Engineer: The site on this actinomycete ABM domain-containing protein mixes nonpolar side chains with charged ones, across helices, strands and a proline-bearing loop. How does a nanobody cover the greasy parts while satisfying the polar groups?

Target: MAGFVQIIEMKTSRYDEVDKLTDEWRAQTQGRRATGRAMVTKDRDTPNTYVVVVEFPSHEAAMKNNDLPETAQFAEQMAKLCDAPPTFRNLDLEKVESD

Starting nanobody: QVQLVESGGGLVQAGGSLRLSCAASGRFFSLYAIGWFRQAPGKEREIVGAIGRGDRGTYYADSVRGRVTISRDYAQNTVYLQMNSLKPEDTAVYYCAAQFGIGNTGIYKEEKYKYWGQGTQVTVSS

The two are predicted to dock like this:
Amino acid sequence: MAGFVQIIEMKTSRYDEVDKLTDEWRAQTQGRRATGRAMVTKDRDTPNTYVVVVEFPSHEAAMKNNDLPETAQFAEQMAKLCDAPPTFRNLDLEKVESD
Amino acid sequence: QVQLVESGGGLVQAGGSLRLSCAASGRFFSLYAIGWFRQAPGKEREIVGAIGRGDRGTYYADSVRGRVTISRDYAQNTVYLQMNSLKPEDTAVYYCAAQFGIGNTGIYKEEKYKYWGQGTQVTVSS
């Protein structure tokens, strides 16, 4: 199976509250989510804009995580803290290059 | 936190058409998948069809295949169920429902729908 990446873009002045929700979600789902590395970034050029890159071993693993009730609740609560609709990108990994 | 109100139900002759509306209030309407369900007297509630987040994908139950269309109007925060060639067996209370989630898998699964309207009666006479 090819690797999979989900990208989440949020525009929020309340990122500290989003971070707390993320911690709660991680605690609630320990051992049941198939997430790999997650990287949280803040856009240097656009205020209050965060991009989260979440790695999964496969599309199937990502869909399984998405289907957890806790994940749907977390995503909805996170969206309410945003100033504009967050975006979700669901991407098949085509290539990894390393130096 | 989305509230849903159905309208457009009523009495219609067999072979006729009816358009139901589901008006939504709440933030970020585009991030919800919207489903239409129906429940006839003495029967279990069943899905009629659904439209995915951002209008990505639709689902229609076999019992209504070719006779219904779901569409979404973002300017009015409304989802429509257009029903044509109505039959007496289409008589039911029709509900709209919403689910929030990532991606558009499982838009046909009733258990994933957290927000429900009060229902609107559709009666199809012979």

Analyst: We can compare variants with the current lead, at first the starting nanobody. All structures and binding changes here are computed, and none is confirmed by measurement. Numbering is sequential along each chain, not an antibody scheme, and replacements are always in the binder.

Engineer: In CDR1, Phe28 lies against target Ala79, Cys82, Ala84, Pro85 and Pro86, and Leu31 against both prolines. Do Phe28Thr and Leu31Ile compromise recognition?

Analyst: Yes, predicted recognition is badly compromised, and no reliable pose emerges. Threonine is probably too small to cover that nonpolar patch, though isoleucine may contribute.

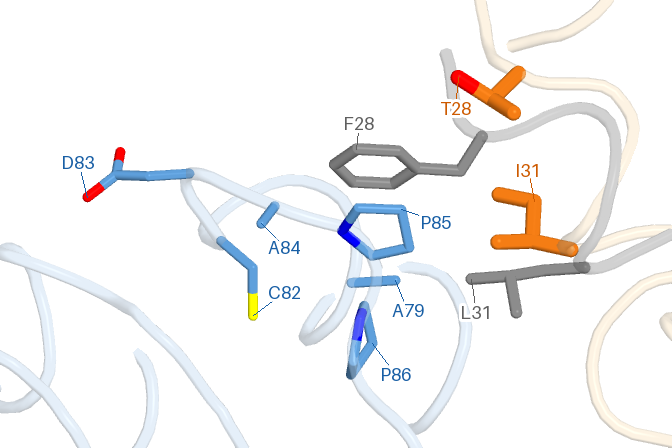
Phe28Thr and Leu31Ile overlaid on the earlier pose near target Ala79, Pro85 and Pro86, with old side chains gray, new ones orange and target residues blue. Dashes in these pictures mark polar contacts in a single prediction; the discussion ignores those that don't recur across predictions.

Engineer: In CDR3, Gly103 grazes target Asn90 and Thr105 rests on target Met63. Do Gly103Ser and Thr105His cost us anything?

Analyst: No, the variant gains predicted binding and becomes the current lead. Both new residues pack against Met63, and the binder's Ile102 backbone gains a hydrogen bond to Asn90. Fuller coverage of the methionine may help, but neither replacement can be credited alone.

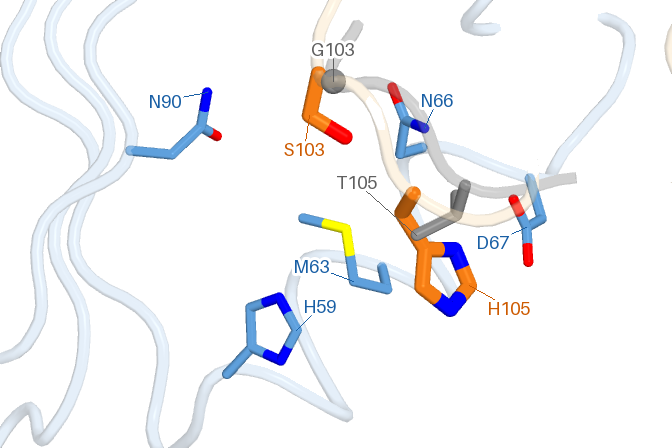
Gly103Ser and Thr105His near target Met63, Asn66 and Asn90.

Engineer: Ser30 brushes target Pro85, while Tyr115 packs and hydrogen-bonds with target Glu76. Predict the outcome of Ser30Asn with Tyr115Arg.

Analyst: Complex formation is predicted to be disfavoured. Asn30 makes no lasting contact, and Arg115 forms a salt bridge with Glu76. An exposed ion pair may not repay the lost ring packing.

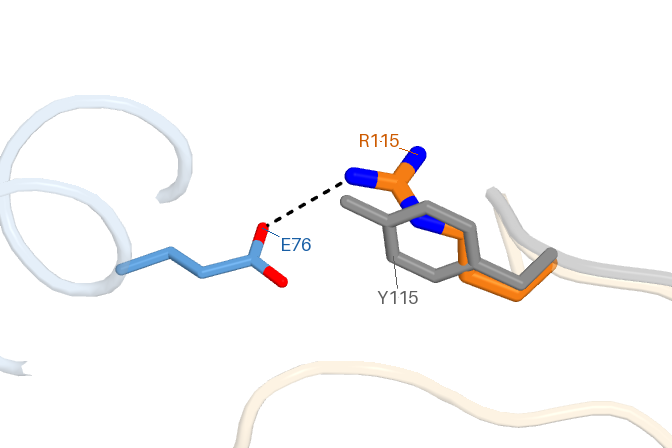
Tyr115Arg beside target Glu76.

Engineer: Ser30 again skims target Pro85, and Leu31 covers it and Pro86. Should I prioritize Ser30Glu with Leu31Asn?

Analyst: Yes, predicted binding rises, making this the current lead. Glu30 packs on Pro85, and Asn31 hydrogen-bonds to the Pro86 backbone, suggesting this loop offers polar partners too. Elsewhere, binder Lys114 pairs with target Glu76 and Phe28 gains packing on target Cys82, while Arg53 stops packing on target Phe88.

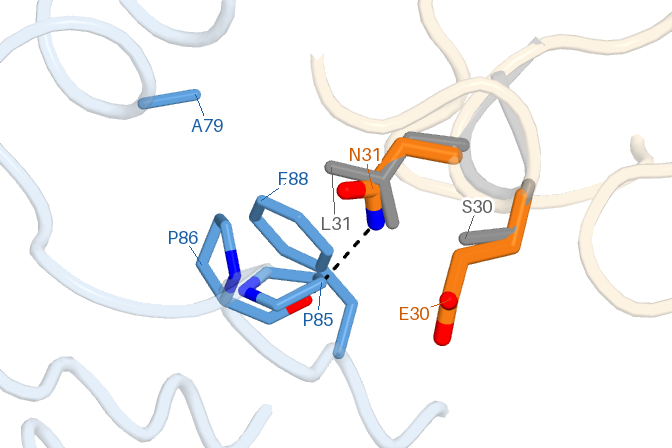
Ser30Glu and Leu31Asn near target Pro85 and Pro86.

Engineer: Arg27 hydrogen-bonds to the backbone of target Cys82, and Glu30 leans on target Pro85. Do Arg27Ile and Glu30Gly compromise recognition?

Analyst: Yes, severely in the prediction, with no dependable pose. Isoleucine's side chain cannot donate a hydrogen bond, and glycine has none to pack, so either could loosen CDR1.

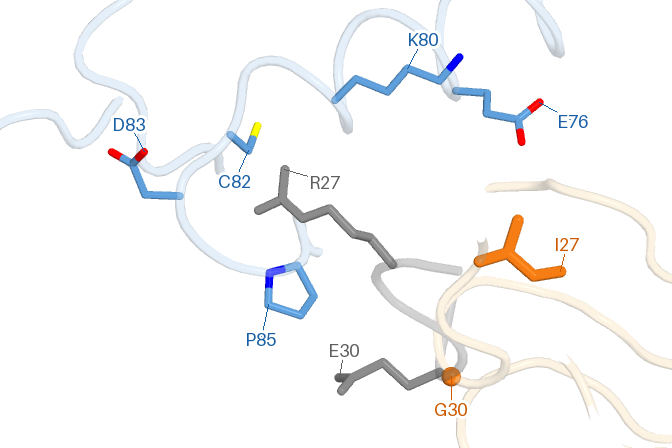
Arg27Ile and Glu30Gly overlaid on the earlier pose near target Cys82 and Pro85.

Engineer: Asn31 bonds to the target's Pro86 backbone, and CDR3's Gln99 grazes target Ala72. Do Asn31Leu and Gln99Trp cost us anything?

Analyst: Yes, predicted binding falls. Leucine returns to the prolines, Trp99 finds no stable partner, and the Phe28 contact with Cys82 and Lys114 bridge to Glu76 disappear. Both had arrived with Asn31, which hints that it helps seat the binder, though tryptophan confounds the comparison.

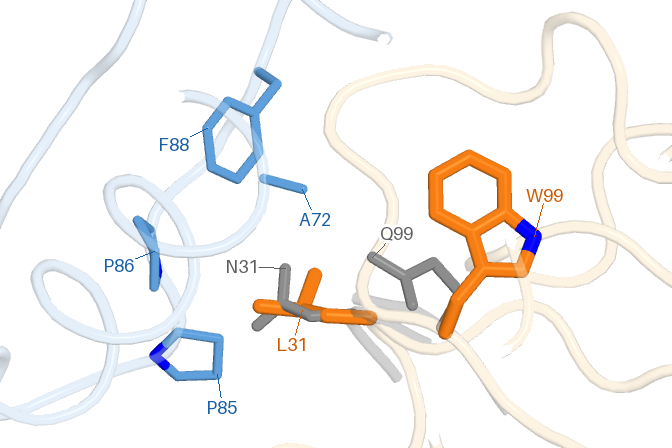
Asn31Leu and Gln99Trp with target Ala72, Pro85 and Pro86.

Engineer: Gln99 just reaches target Ala72, and Tyr115 holds target Glu76. Predict the outcome of Gln99His with Tyr115Lys.

Analyst: Complex formation is predicted to be strongly disfavoured. His99 remains marginal. Lys115 bridges to Glu76, but Lys114 lets go, and a new bridge from binder Lys109 to target Asp67 doesn't rescue the variant. Again, charge seems a poor substitute for tyrosine.

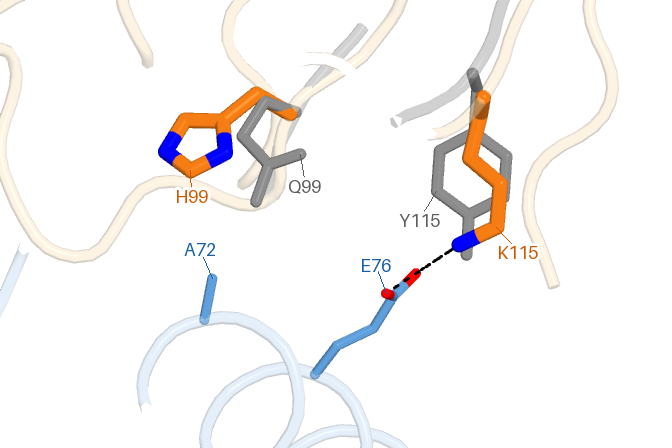
Gln99His and Tyr115Lys near target Ala72 and Glu76.

Engineer: Gly101 brushes target Phe88. Ile102 packs against target Asn66, Thr71, Ala75 and Phe88, its backbone bonding to Asn90. Should I prioritize Gly101Pro with Ile102Asn?

Analyst: No, predicted binding falls sharply, without a credible pose. Proline may distort CDR3, and asparagine would put an amide where a hydrocarbon fits.

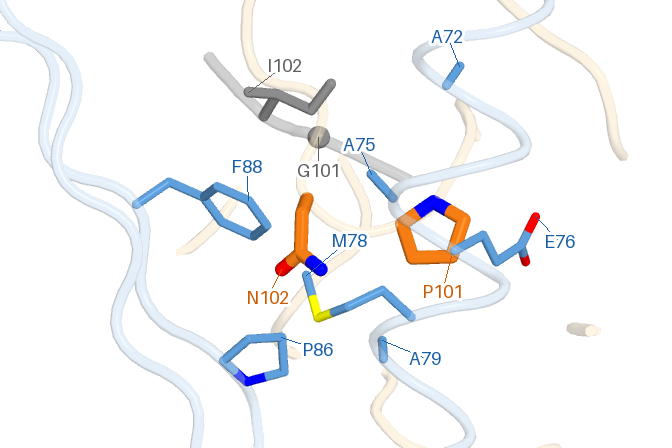
Gly101Pro and Ile102Asn overlaid on the earlier pose near target Ala75 and Phe88.

Engineer: Phe28 covers the target patch from Ala79 to Pro86, and CDR2's Arg53 hydrogen-bonds to the target's Phe88 backbone. Do Phe28Ile and Arg53Ala compromise recognition?

Analyst: Yes, predicted recognition suffers. Neither new residue keeps a steady contact. Isoleucine may lack the ring's reach, and alanine cannot replace arginine's hydrogen bond.

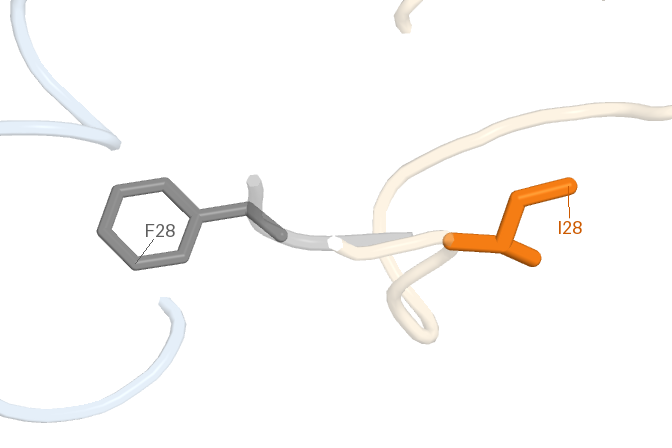
Phe28Ile with the old binder overlaid on the new pose, no target residue being close enough to draw.

Engineer: Lys112 forms a salt bridge with target Asp67, and Tyr115 engages target Glu76. Do Lys112Gln and Tyr115Leu cost us anything?

Analyst: Yes, much of the predicted binding is lost. Gln112 hydrogen-bonds to Asp67, but Leu115 drifts out of contact and Lys114 loses Glu76. Weakening the hold on both acids probably explains it.

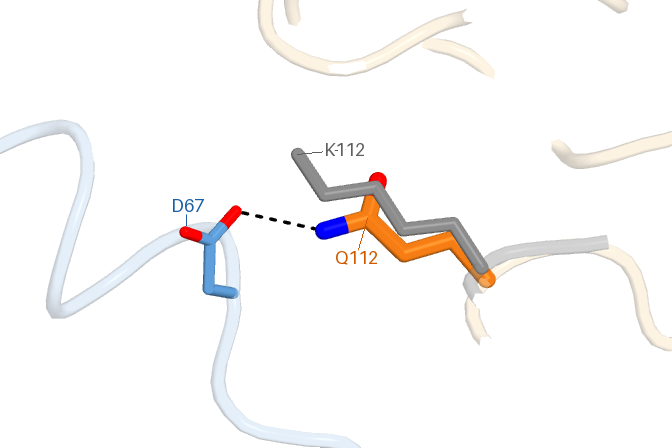
Lys112Gln beside target Asp67.

Engineer: Gln99 skims target Ala72, and Asn104 has no steady partner. Predict the outcome of Gln99Tyr with Asn104Ser.

Analyst: Complex formation is predicted to be favoured, so this becomes the current lead. Neither new residue steadily touches the target. Binder Lys109 gains a bridge to target Asp67, while Ile102 loses packing on target Thr71 and Ala75. CDR3 may settle differently, but the contacts don't clearly explain the gain.

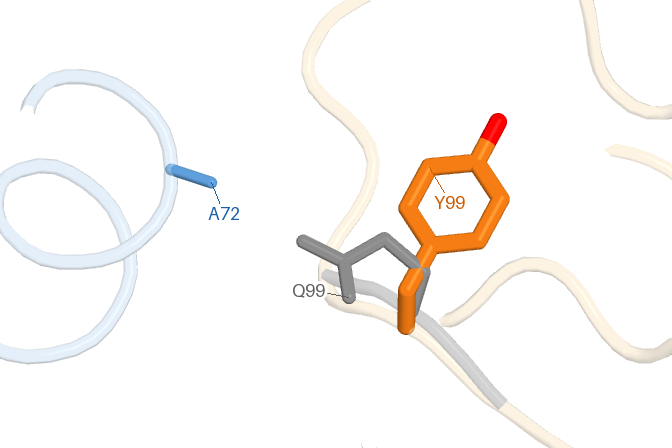
Gln99Tyr near target Ala72.

Engineer: Tyr32 packs and hydrogen-bonds with target Glu76, and Phe100 lies on target Ala75, Glu76, Ala79 and Phe88. Should I prioritize Tyr32Leu with Phe100Arg?

Analyst: No, predicted binding drops steeply, and the pose is uncertain. Leucine lacks the hydroxyl, and arginine would bring charge onto a largely nonpolar surface. Either might be responsible.

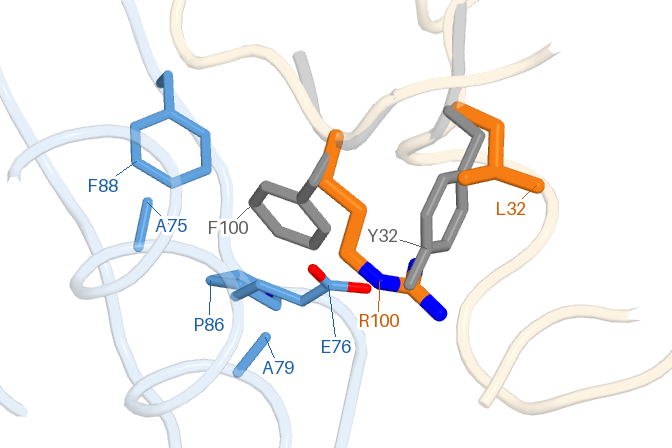
Tyr32Leu and Phe100Arg overlaid on the earlier pose near target Glu76, Ala79 and Phe88.

Engineer: CDR2's Gly57 makes no lasting contact, and Lys109 pairs with target Asp67. Do Gly57Ala and Lys109Arg compromise recognition?

Analyst: No, predicted recognition is essentially unaffected, and the current lead stays. Ala57 remains clear of the target, Arg109 keeps the bridge, and Ile102 regains target Ala75. Either cation appears to suit Asp67.

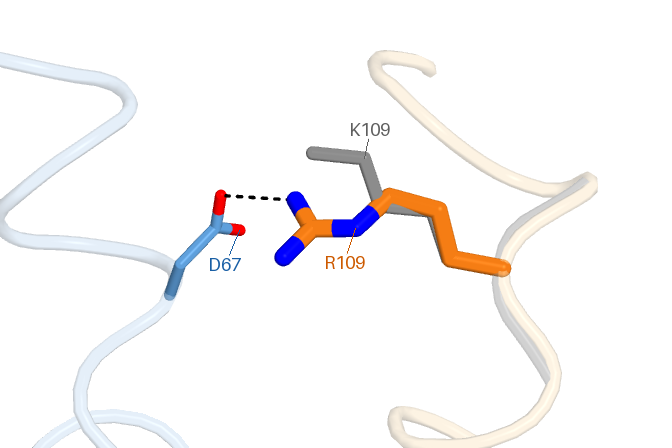
Lys109Arg beside target Asp67.

Engineer: Neither Gly54 nor Gly57 steadily touches the target. Do Gly54Arg and Gly57Ala cost us anything?

Analyst: No cost; predicted binding holds, but neither is carried forward. Arg54 only grazes target Thr87 and Ala57 stays unengaged, so both seem peripheral.

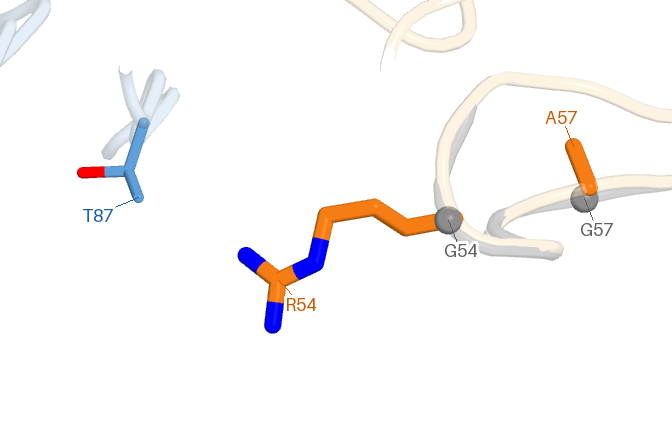
Gly54Arg and Gly57Ala with target Thr87.

Engineer: Phe28 sits on target Ala79, Cys82, Ala84 and both prolines, and Gly101 brushes target Phe88. Predict the outcome of Phe28Tyr with Gly101Ser.

Analyst: Complex formation is predicted to be strongly disfavoured. Tyr28 hydrogen-bonds to the Cys82 and Ala84 backbones but stops packing on Cys82 and Pro86. Ser101 still grazes Phe88, which binder Arg53 now packs against. The new bonds may not repay desolvating a hydroxyl, or serine may strain a turn that needs glycine.

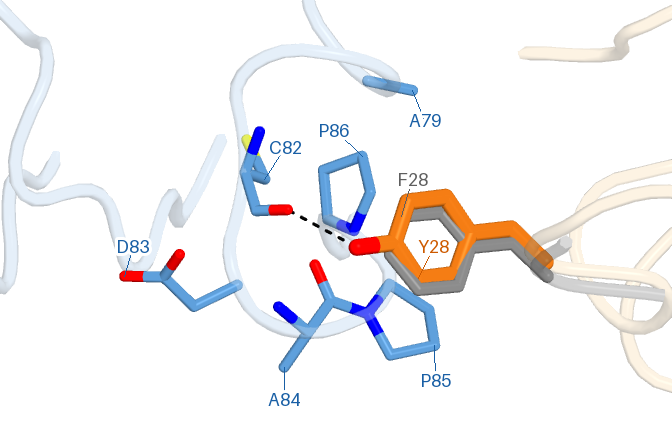
Phe28Tyr near target Cys82, Ala84 and Pro86.

Engineer: Gly54 has no regular partner, and Lys109 bridges to target Asp67. Should I prioritize Gly54Arg with Lys109Arg?

Analyst: No particular reason; predicted binding is about the same, so the current lead stands. Arg54 skims target Thr87 and Arg109 preserves the bridge, consistent with their earlier pairings.

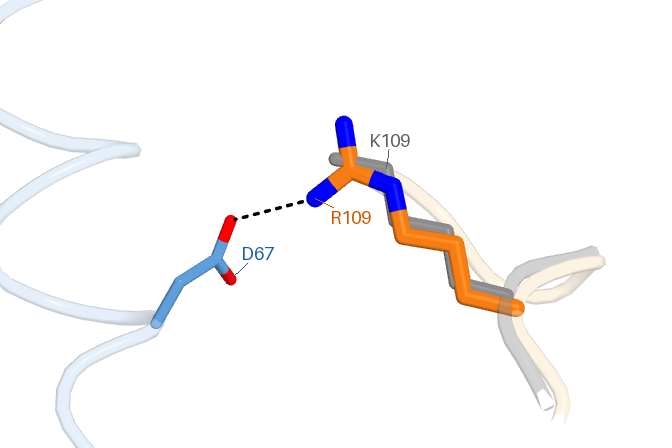
Lys109Arg next to target Asp67.

Engineer: Arg27 bonds to the target's Cys82 backbone. Ile102 packs on target Asn66 and Phe88, with its backbone bond to Asn90. Do Arg27Tyr and Ile102Arg compromise recognition?

Analyst: Yes, predicted recognition collapses, leaving no trustworthy pose. Tyrosine may miss the backbone that arginine reaches, while Arg102 would crowd a charge against Phe88.

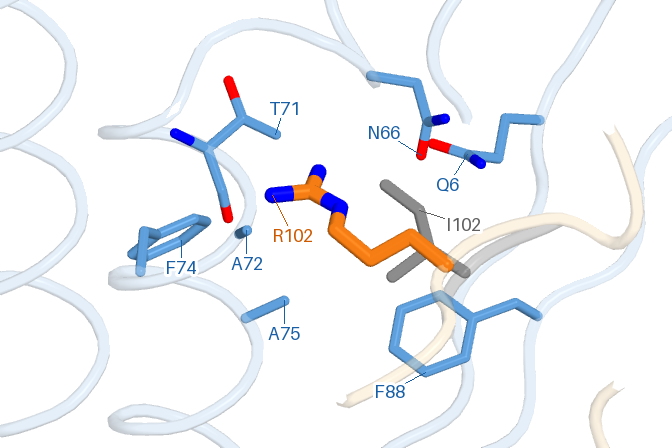
Ile102Arg overlaid on the earlier pose near target Asn66, Ala75 and Phe88.

Engineer: Phe100 lies along the target helix at Ala75, Glu76 and Ala79, Ile102 meets target Asn66, and they share target Phe88. Do Phe100Lys and Ile102Asn cost us anything?

Analyst: Yes, the predicted loss is large, and no pose is convincing. Making both residues polar probably removes CDR3's hydrophobic anchor.

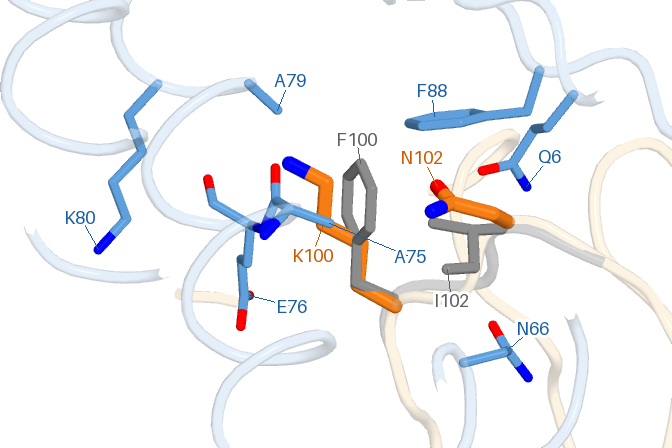
Phe100Lys and Ile102Asn overlaid on the earlier pose near target Asn66, Ala79 and Phe88.

Engineer: Tyr32 hydrogen-bonds and packs with target Glu76, and Gly101 grazes target Phe88. Predict the outcome of Tyr32Trp with Gly101Val.

Analyst: Complex formation is predicted to be strongly disfavoured. Trp32 packs on Glu76 without the hydrogen bond, and Val101 hardly meets Phe88. Ile102 regains target Ala75, but Lys109 loses target Asp67. The missing hydroxyl or a stiffer CDR3 could be the cause.

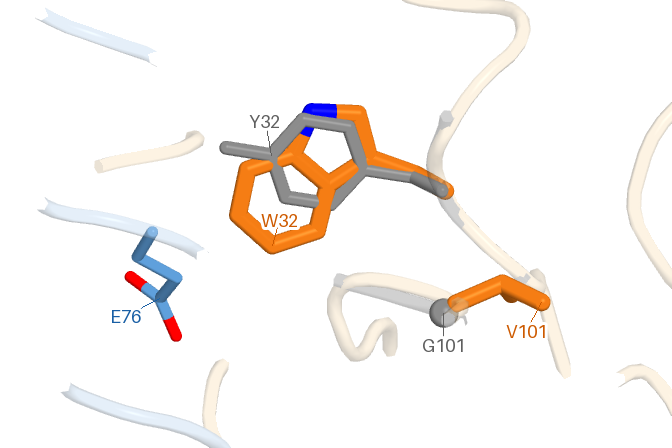
Tyr32Trp and Gly101Val with target Glu76.

Engineer: Which design comes out best, and what does this target want?

Analyst: The best carries Ser30Glu, Leu31Asn, Gln99Tyr, Gly103Ser, Asn104Ser and Thr105His. It is predicted to bind far better than the start, with a confidently modelled interface.

Final nanobody: QVQLVESGGGLVQAGGSLRLSCAASGRFFENYAIGWFRQAPGKEREIVGAIGRGDRGTYYADSVRGRVTISRDYAQNTVYLQMNSLKPEDTAVYYCAAYFGISSHGIYKEEKYKYWGQGTQVTVSS

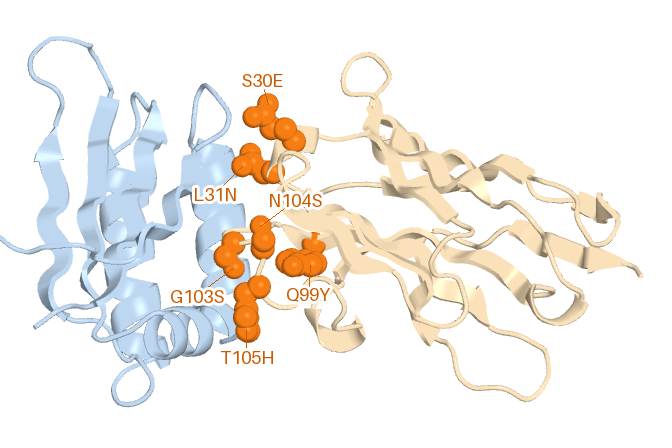
The whole final complex, with the target pale blue, the binder pale orange and side chains that differ from the start as orange spheres.

Analyst: Replacements come in pairs, so single-position preferences are inferences. The predictions favor hydrophobic anchors: binder Phe28 on the target's proline-bearing loop, and Phe100 and Ile102 around target Phe88, with glycine between them. Glu30 covers target Pro85, and Ser103 and His105 cover target Met63.

They also favor hydrogen-bond donors at binder Arg27, Asn31 and Arg53 for the target's backbone. Target Glu76 is best served by Tyr32 and Tyr115 alongside Lys114, and target Asp67 by Lys112 plus lysine or arginine at 109. Binder positions 54 and 57 appear tolerant. The predictions argue against shrinking the anchors or making them polar, adding a side chain at 101, or trading the tyrosines on Glu76 away, even for a salt bridge.